User: The target is a carrier domain-containing protein from Amycolatopsis.

Target sequence: MRDFEIHALIKQLLLADNASVAELEVDGATSLATGGLELTSLELIRLLVGLEESLDIELDDEMIMNSHFGTVDDVVELVGRGLANSGRELSTTSSS

Starting antibody Fv, numbered sequentially along each chain: VH: QVQLQQSGTELMRPGASVKISCKAFGYTFTDFLINWMKQRPGQGLDWIGYIVPQFGKATNNRKFKGKATLTVDRSSSTAYMELSSLTSEDSAVYYCARNREGEIELEYWGQGTLVTVSA VL: DIVLTQSPTYLAVSLGQRATISCRASESLEGSFGSYLHWYQQKPGQPPKLLIYRASNLQSGIPARFSGSGSRTDFTLTINPVETDDVATYYCQQRGILSSTFGSGTKLEIK

All structures and binding effects here come from computation rather than measurement.

What happens with VH D31->N and VH I104->P together?

Model: D31, in CDR-H1, only grazes target L42 and R46, while I104, in CDR-H3, packs against target S41 and I45. The pair is predicted to be very harmful, and the mutant has no reliable pose. Proline may distort the loop and give up isoleucine's packing, but the edits are not separated here.

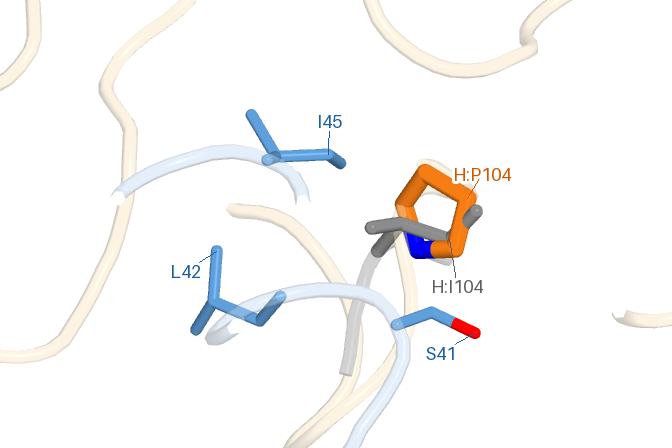
VH I104->P near target S41, L42 and I45, with the old side chain gray, the new one orange and target residues blue. Dashes in these pictures mark polar contacts in a single prediction; the text follows the consensus of the predictions, so the two can differ.

User: What about VH F32->Y?

Model: F32, in CDR-H1, brushes target R46. The edit is predicted to be harmless. Tyrosine makes the same faint contact, so its hydroxyl seems to add little.

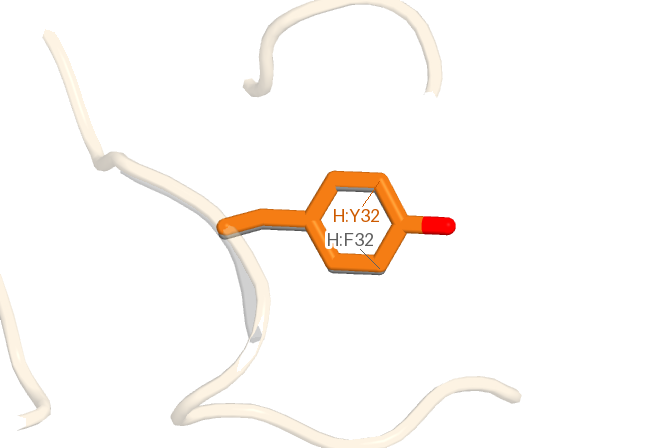
VH F32->Y, with no target residue close enough to draw.

User: And VH I104->S with VL F33->S?

Model: I104 rests on target S41 and I45, and F33, in CDR-L1, on target T40, S41 and L44. This is a predicted loss, with no dependable pose. Two large hydrophobic side chains become small and polar, probably leaving the start of the target's helix poorly covered.

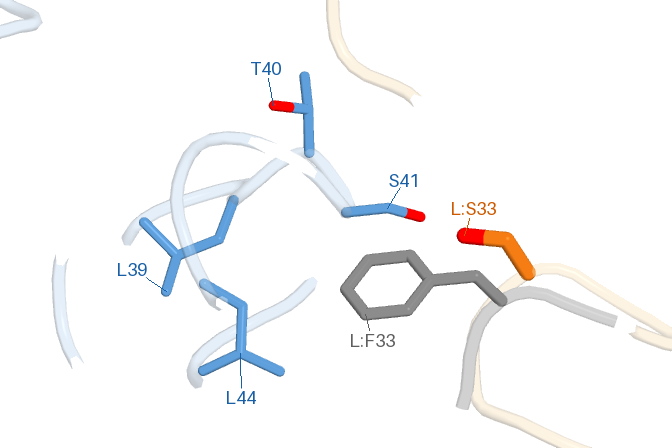
VL F33->S, overlaid on the current lead's pose, near target L39, T40, S41 and L44.

User: Suppose VL F33->S is paired with VH I104->P instead?

Model: The same contacts, from target T40 to I45, are at stake. The predicted loss is large, and the placement is again uncertain. Only position 104 differs from the previous mutant, so proline looks worse there than serine, perhaps because it restricts the backbone.

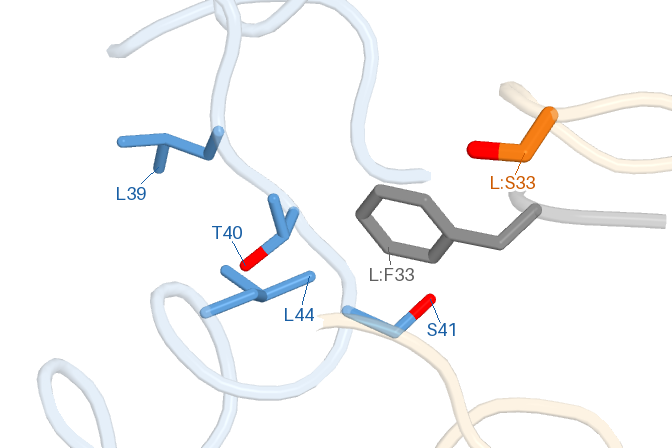
VL F33->S near target L39, T40, S41 and L44.

User: How do VH D31->E and VH F55->L fare?

Model: D31 lies at the fringe of target L42 and R46, and F55, in CDR-H2, packs against target L13 and G50. Together the edits are predicted to be harmless. E31 makes a backbone hydrogen bond to target R46 and L55 leans on target V49, while VH Q54 loses its hold on R46. These shifts may cancel out.

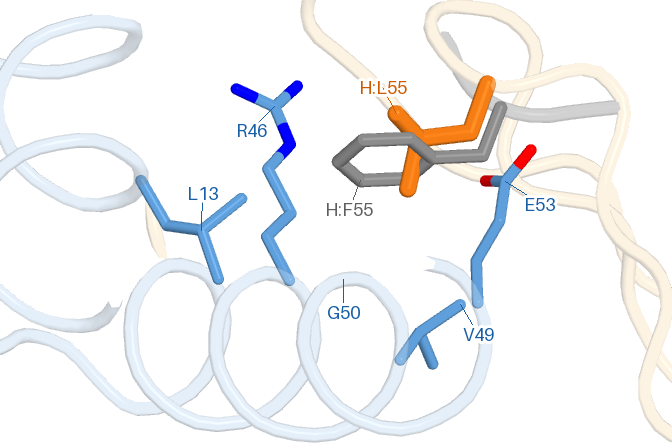
VH F55->L near target L13, R46, V49, G50 and E53.

User: What does VH D31->V do alone?

Model: It replaces the acid that skims target L42 and R46, and is predicted to be harmful. V31 gains a backbone hydrogen bond to R46, so the contacts don't explain the result. A branched, nonpolar side chain may suit this spot beside an arginine poorly.

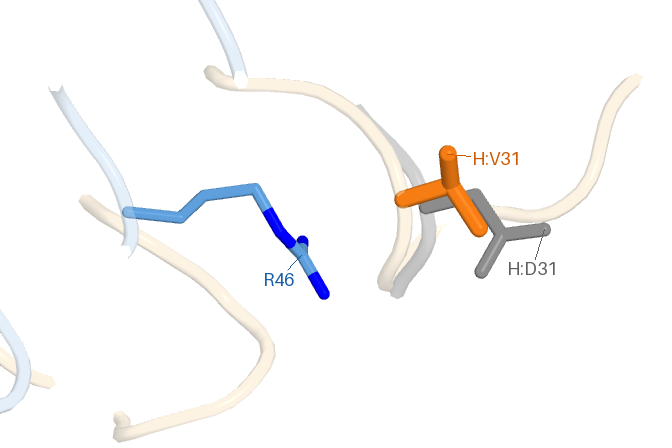
VH D31->V near target R46.

User: And VL R54->S?

Model: R54, in CDR-L2, has no lasting contact with the target. The prediction is essentially no change. Serine makes no lasting contact either, which likely explains the tolerance. Elsewhere, VL I97 picks up target F69, while VH Q54 stops packing on target R46 and VL F33 leaves target S41.

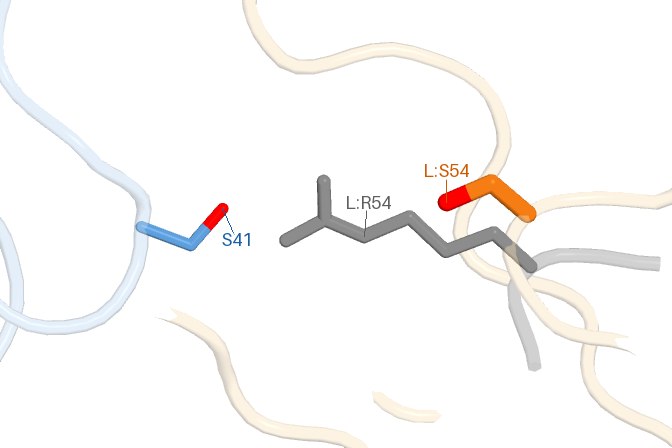
VL R54->S with target S41.

User: What comes of VH G102->D?

Model: G102, in CDR-H3, hydrogen-bonds through its backbone to target T40 and to the backbone of target L42. Aspartate is predicted to be harmless. It keeps both bonds and adds packing against T40, so a short polar side chain apparently fits.

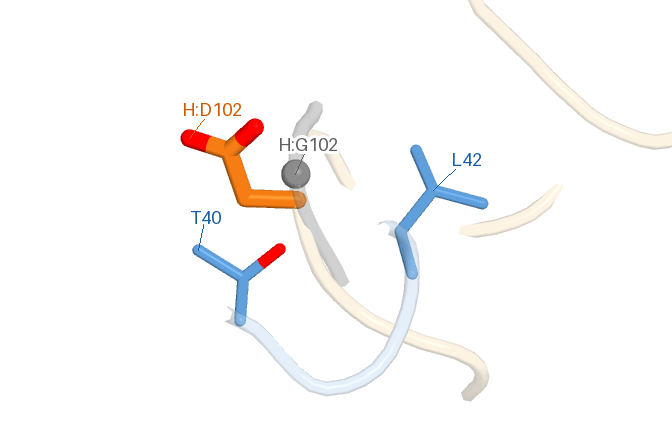
VH G102->D near target T40 and L42.

User: How about VH G102->E, VH I104->V and VL I97->A?

Model: G102 bonds to target T40 and L42, I104 covers target S41 and I45, and I97, in CDR-L3, packs against target L44, I45 and I64. The combination is a predicted loss and yields no trustworthy pose. Trimming two isoleucines plausibly weakens hydrophobic packing, though the glutamate could also contribute.

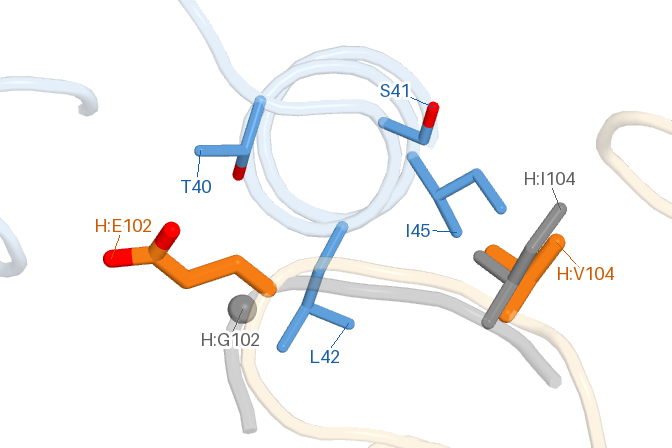
VH G102->E and VH I104->V near target T40, S41, L42 and I45.

User: What about VH E103->D?

Model: E103, in CDR-H3, just reaches target S41 and L42. Shortening it is predicted to be harmless. D103 packs against target T40 and hydrogen-bonds to the backbone of S41 and L42, as aspartate often does at the start of a helix. VH G102 loses its bond to L42 and nearby packing shifts, so this looks like an even exchange.

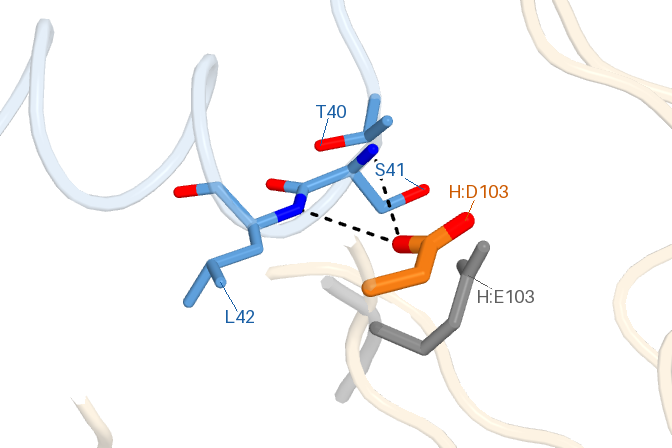
VH E103->D near target T40, S41 and L42.

User: And VH D31->S, V52->P and I104->S together?

Model: D31 grazes target L42 and R46, V52 in CDR-H2 sits against target V49, and I104 against target S41 and I45. The three are predicted to be harmful, and no clear pose emerges. Lost packing along the helix or a proline-strained CDR-H2 could be responsible.

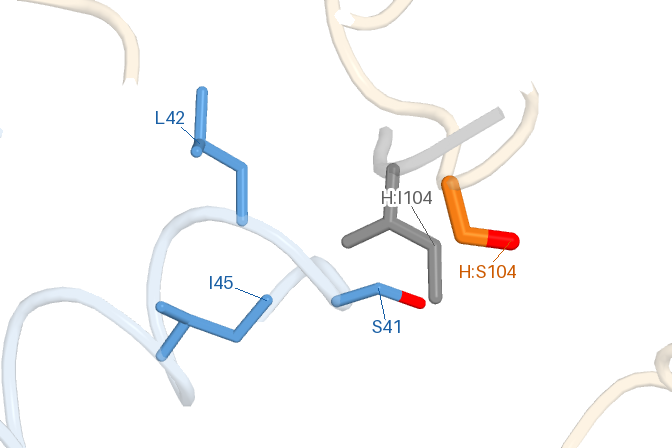
VH I104->S, overlaid on the current lead's pose, near target S41, L42 and I45.

User: What happens with VH L33->N and VH E103->I?

Model: L33, in CDR-H1, packs against target L42 and I45, while E103 lightly touches target S41 and L42. A large loss is predicted, with the pose unresolved. The pair would put a polar group against hydrophobic residues and a hydrophobic one near exposed backbone, and either might be costly.

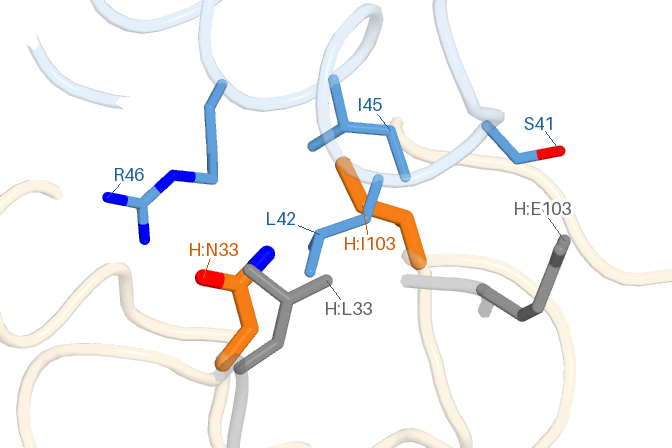
VH E103->I and VH L33->N, overlaid on the current lead's pose, near target S41, L42, I45 and R46.

User: How does VH L106->P fare?

Model: L106, in CDR-H3, makes no persistent target contact. The edit is predicted to be helpful, and this mutant replaces the starting design as the current lead. P106 also stays off the target, while VL L98 gains packing against target M65. The effect is presumably indirect, perhaps through a stiffer CDR-H3.

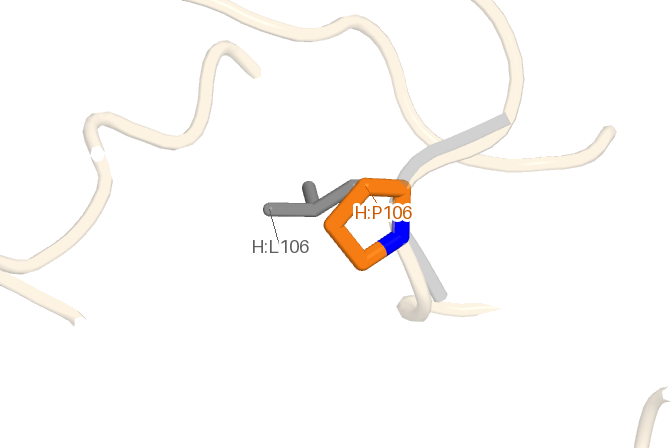
VH L106->P, with no target residue close enough to draw.

User: What about VH K57->Y with VH G102->H?

Model: In the current lead, K57 of CDR-H2 packs against target V49 and forms a salt bridge with target E52, and G102's backbone bonds to target T40. The pair is predicted to be very harmful, leaving no reliable pose. Tyrosine cannot keep the salt bridge and histidine may crowd T40, but their shares are unknown.

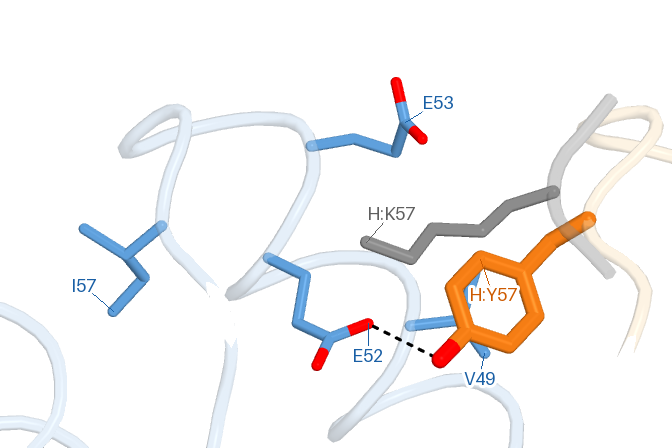
VH K57->Y near target V49, E52, E53 and I57.

User: And VH D31->N, VH Q54->E and VL S32->G?

Model: D31 skims target L42 and R46, Q54 in CDR-H2 hydrogen-bonds to R46, and S32 in CDR-L1 bonds to the backbone of target H68. This is a predicted gain, and all three edits join the current lead. E54 forms a salt bridge with R46, N31 keeps the faint contacts, and G32 only brushes target S41. VL I97 loses target I64. The charge pairing is a plausible cause, though no edit is isolated. D31->N also appeared in the first mutant, which points suspicion there toward VH I104->P.

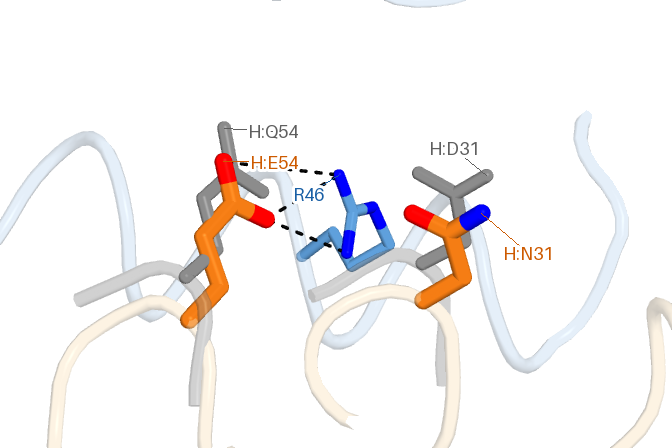
VH Q54->E and VH D31->N near target R46.

User: What do VH F55->Y and VL R95->M do?

Model: F55 now lies against target V49, G50 and E53, while R95, in CDR-L3, has no regular target contact. The pair is predicted to be helpful, and both edits are carried into the current lead. Y55 keeps the same partners and M95 stays off the target. VH K57 gains packing and a salt bridge with E53, and VL I97 regains target I64 but leaves target L44, while VL F33 leaves target S41. The new salt bridge may matter, but neither edit can be credited alone.

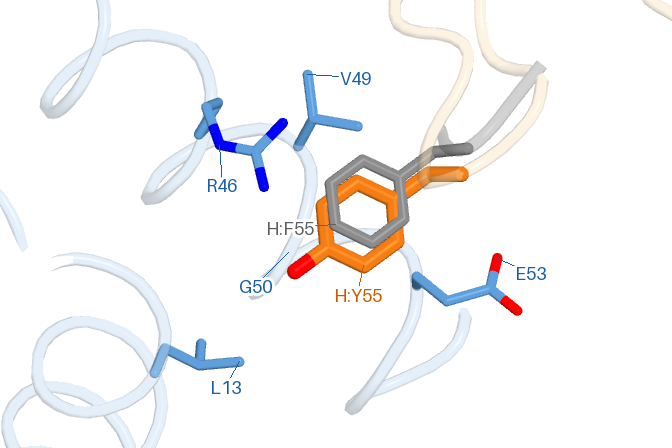
VH F55->Y near target L13, R46, V49, G50 and E53.

User: How about VH G102->I?

Model: G102 still bonds through its backbone to target T40. Isoleucine brings a large predicted loss. It keeps that bond and packs against T40, and VH E103 gains a hydrogen bond to target S41. However, VH K57 loses its contacts with target E53, and VL F33 loses target L32. Since aspartate was tolerated in the starting design, the trouble may be branched bulk shifting the loop and the pose.

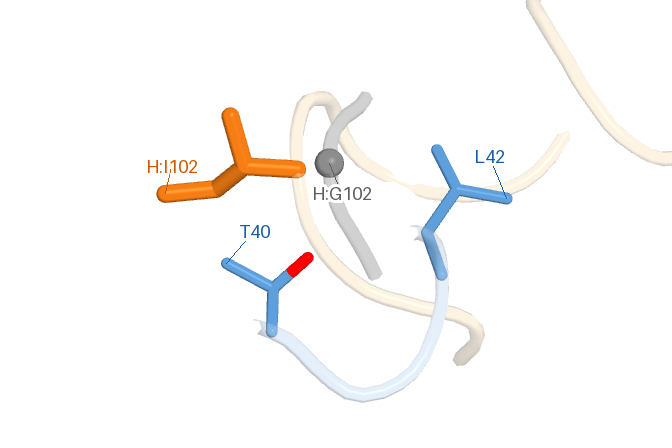
VH G102->I near target T40 and L42.

User: Which design comes out best, and what does this target want?

Model: The best carries VH D31->N, Q54->E, F55->Y and L106->P, with VL S32->G and R95->M. It has a confidently modelled interface and a large predicted gain over the start.

Its sequence is: VH: QVQLQQSGTELMRPGASVKISCKAFGYTFTNFLINWMKQRPGQGLDWIGYIVPEYGKATNNRKFKGKATLTVDRSSSTAYMELSSLTSEDSAVYYCARNREGEIEPEYWGQGTLVTVSA VL: DIVLTQSPTYLAVSLGQRATISCRASESLEGGFGSYLHWYQQKPGQPPKLLIYRASNLQSGIPARFSGSGSRTDFTLTINPVETDDVATYYCQQMGILSSTFGSGTKLEIK

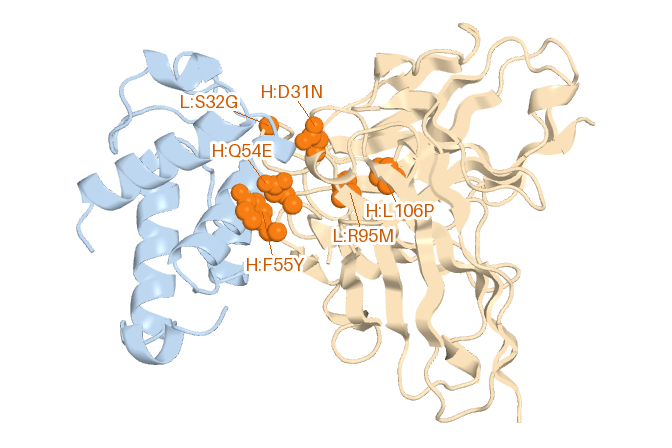
The whole final complex, with the target pale blue, the binder pale orange and side chains that differ from the start as orange spheres.

The predictions favor hydrophobic cover along the target's helix, with VH L33, Y50 and I104 around target L42 and I45, and VH V52 and an aromatic Y55 over target V49. Beside these, the aromatic VL F33 meets target L32, L39, L44 and F69, while aliphatic VL I97 and L98 cover target I64 and M65.

Around that core, they favor backbone hydrogen bonds from VH T30 to target R46 and from VH G102 to target T40, plus a positive VH K57 near target E52 and E53. An acid at VH 54 may help, although its salt bridge to R46 is not among the final model's steady contacts. VH 102 suits glycine or aspartate, VH 103 either acid, and VH 106 proline, apparently for loop shape.

They disfavor valine at VH 31 and isoleucine at VH 102. On the evidence of combined edits only, they also disfavor proline at VH 104 and smaller or polar replacements for VH L33, VH I104, VL F33 and VL I97.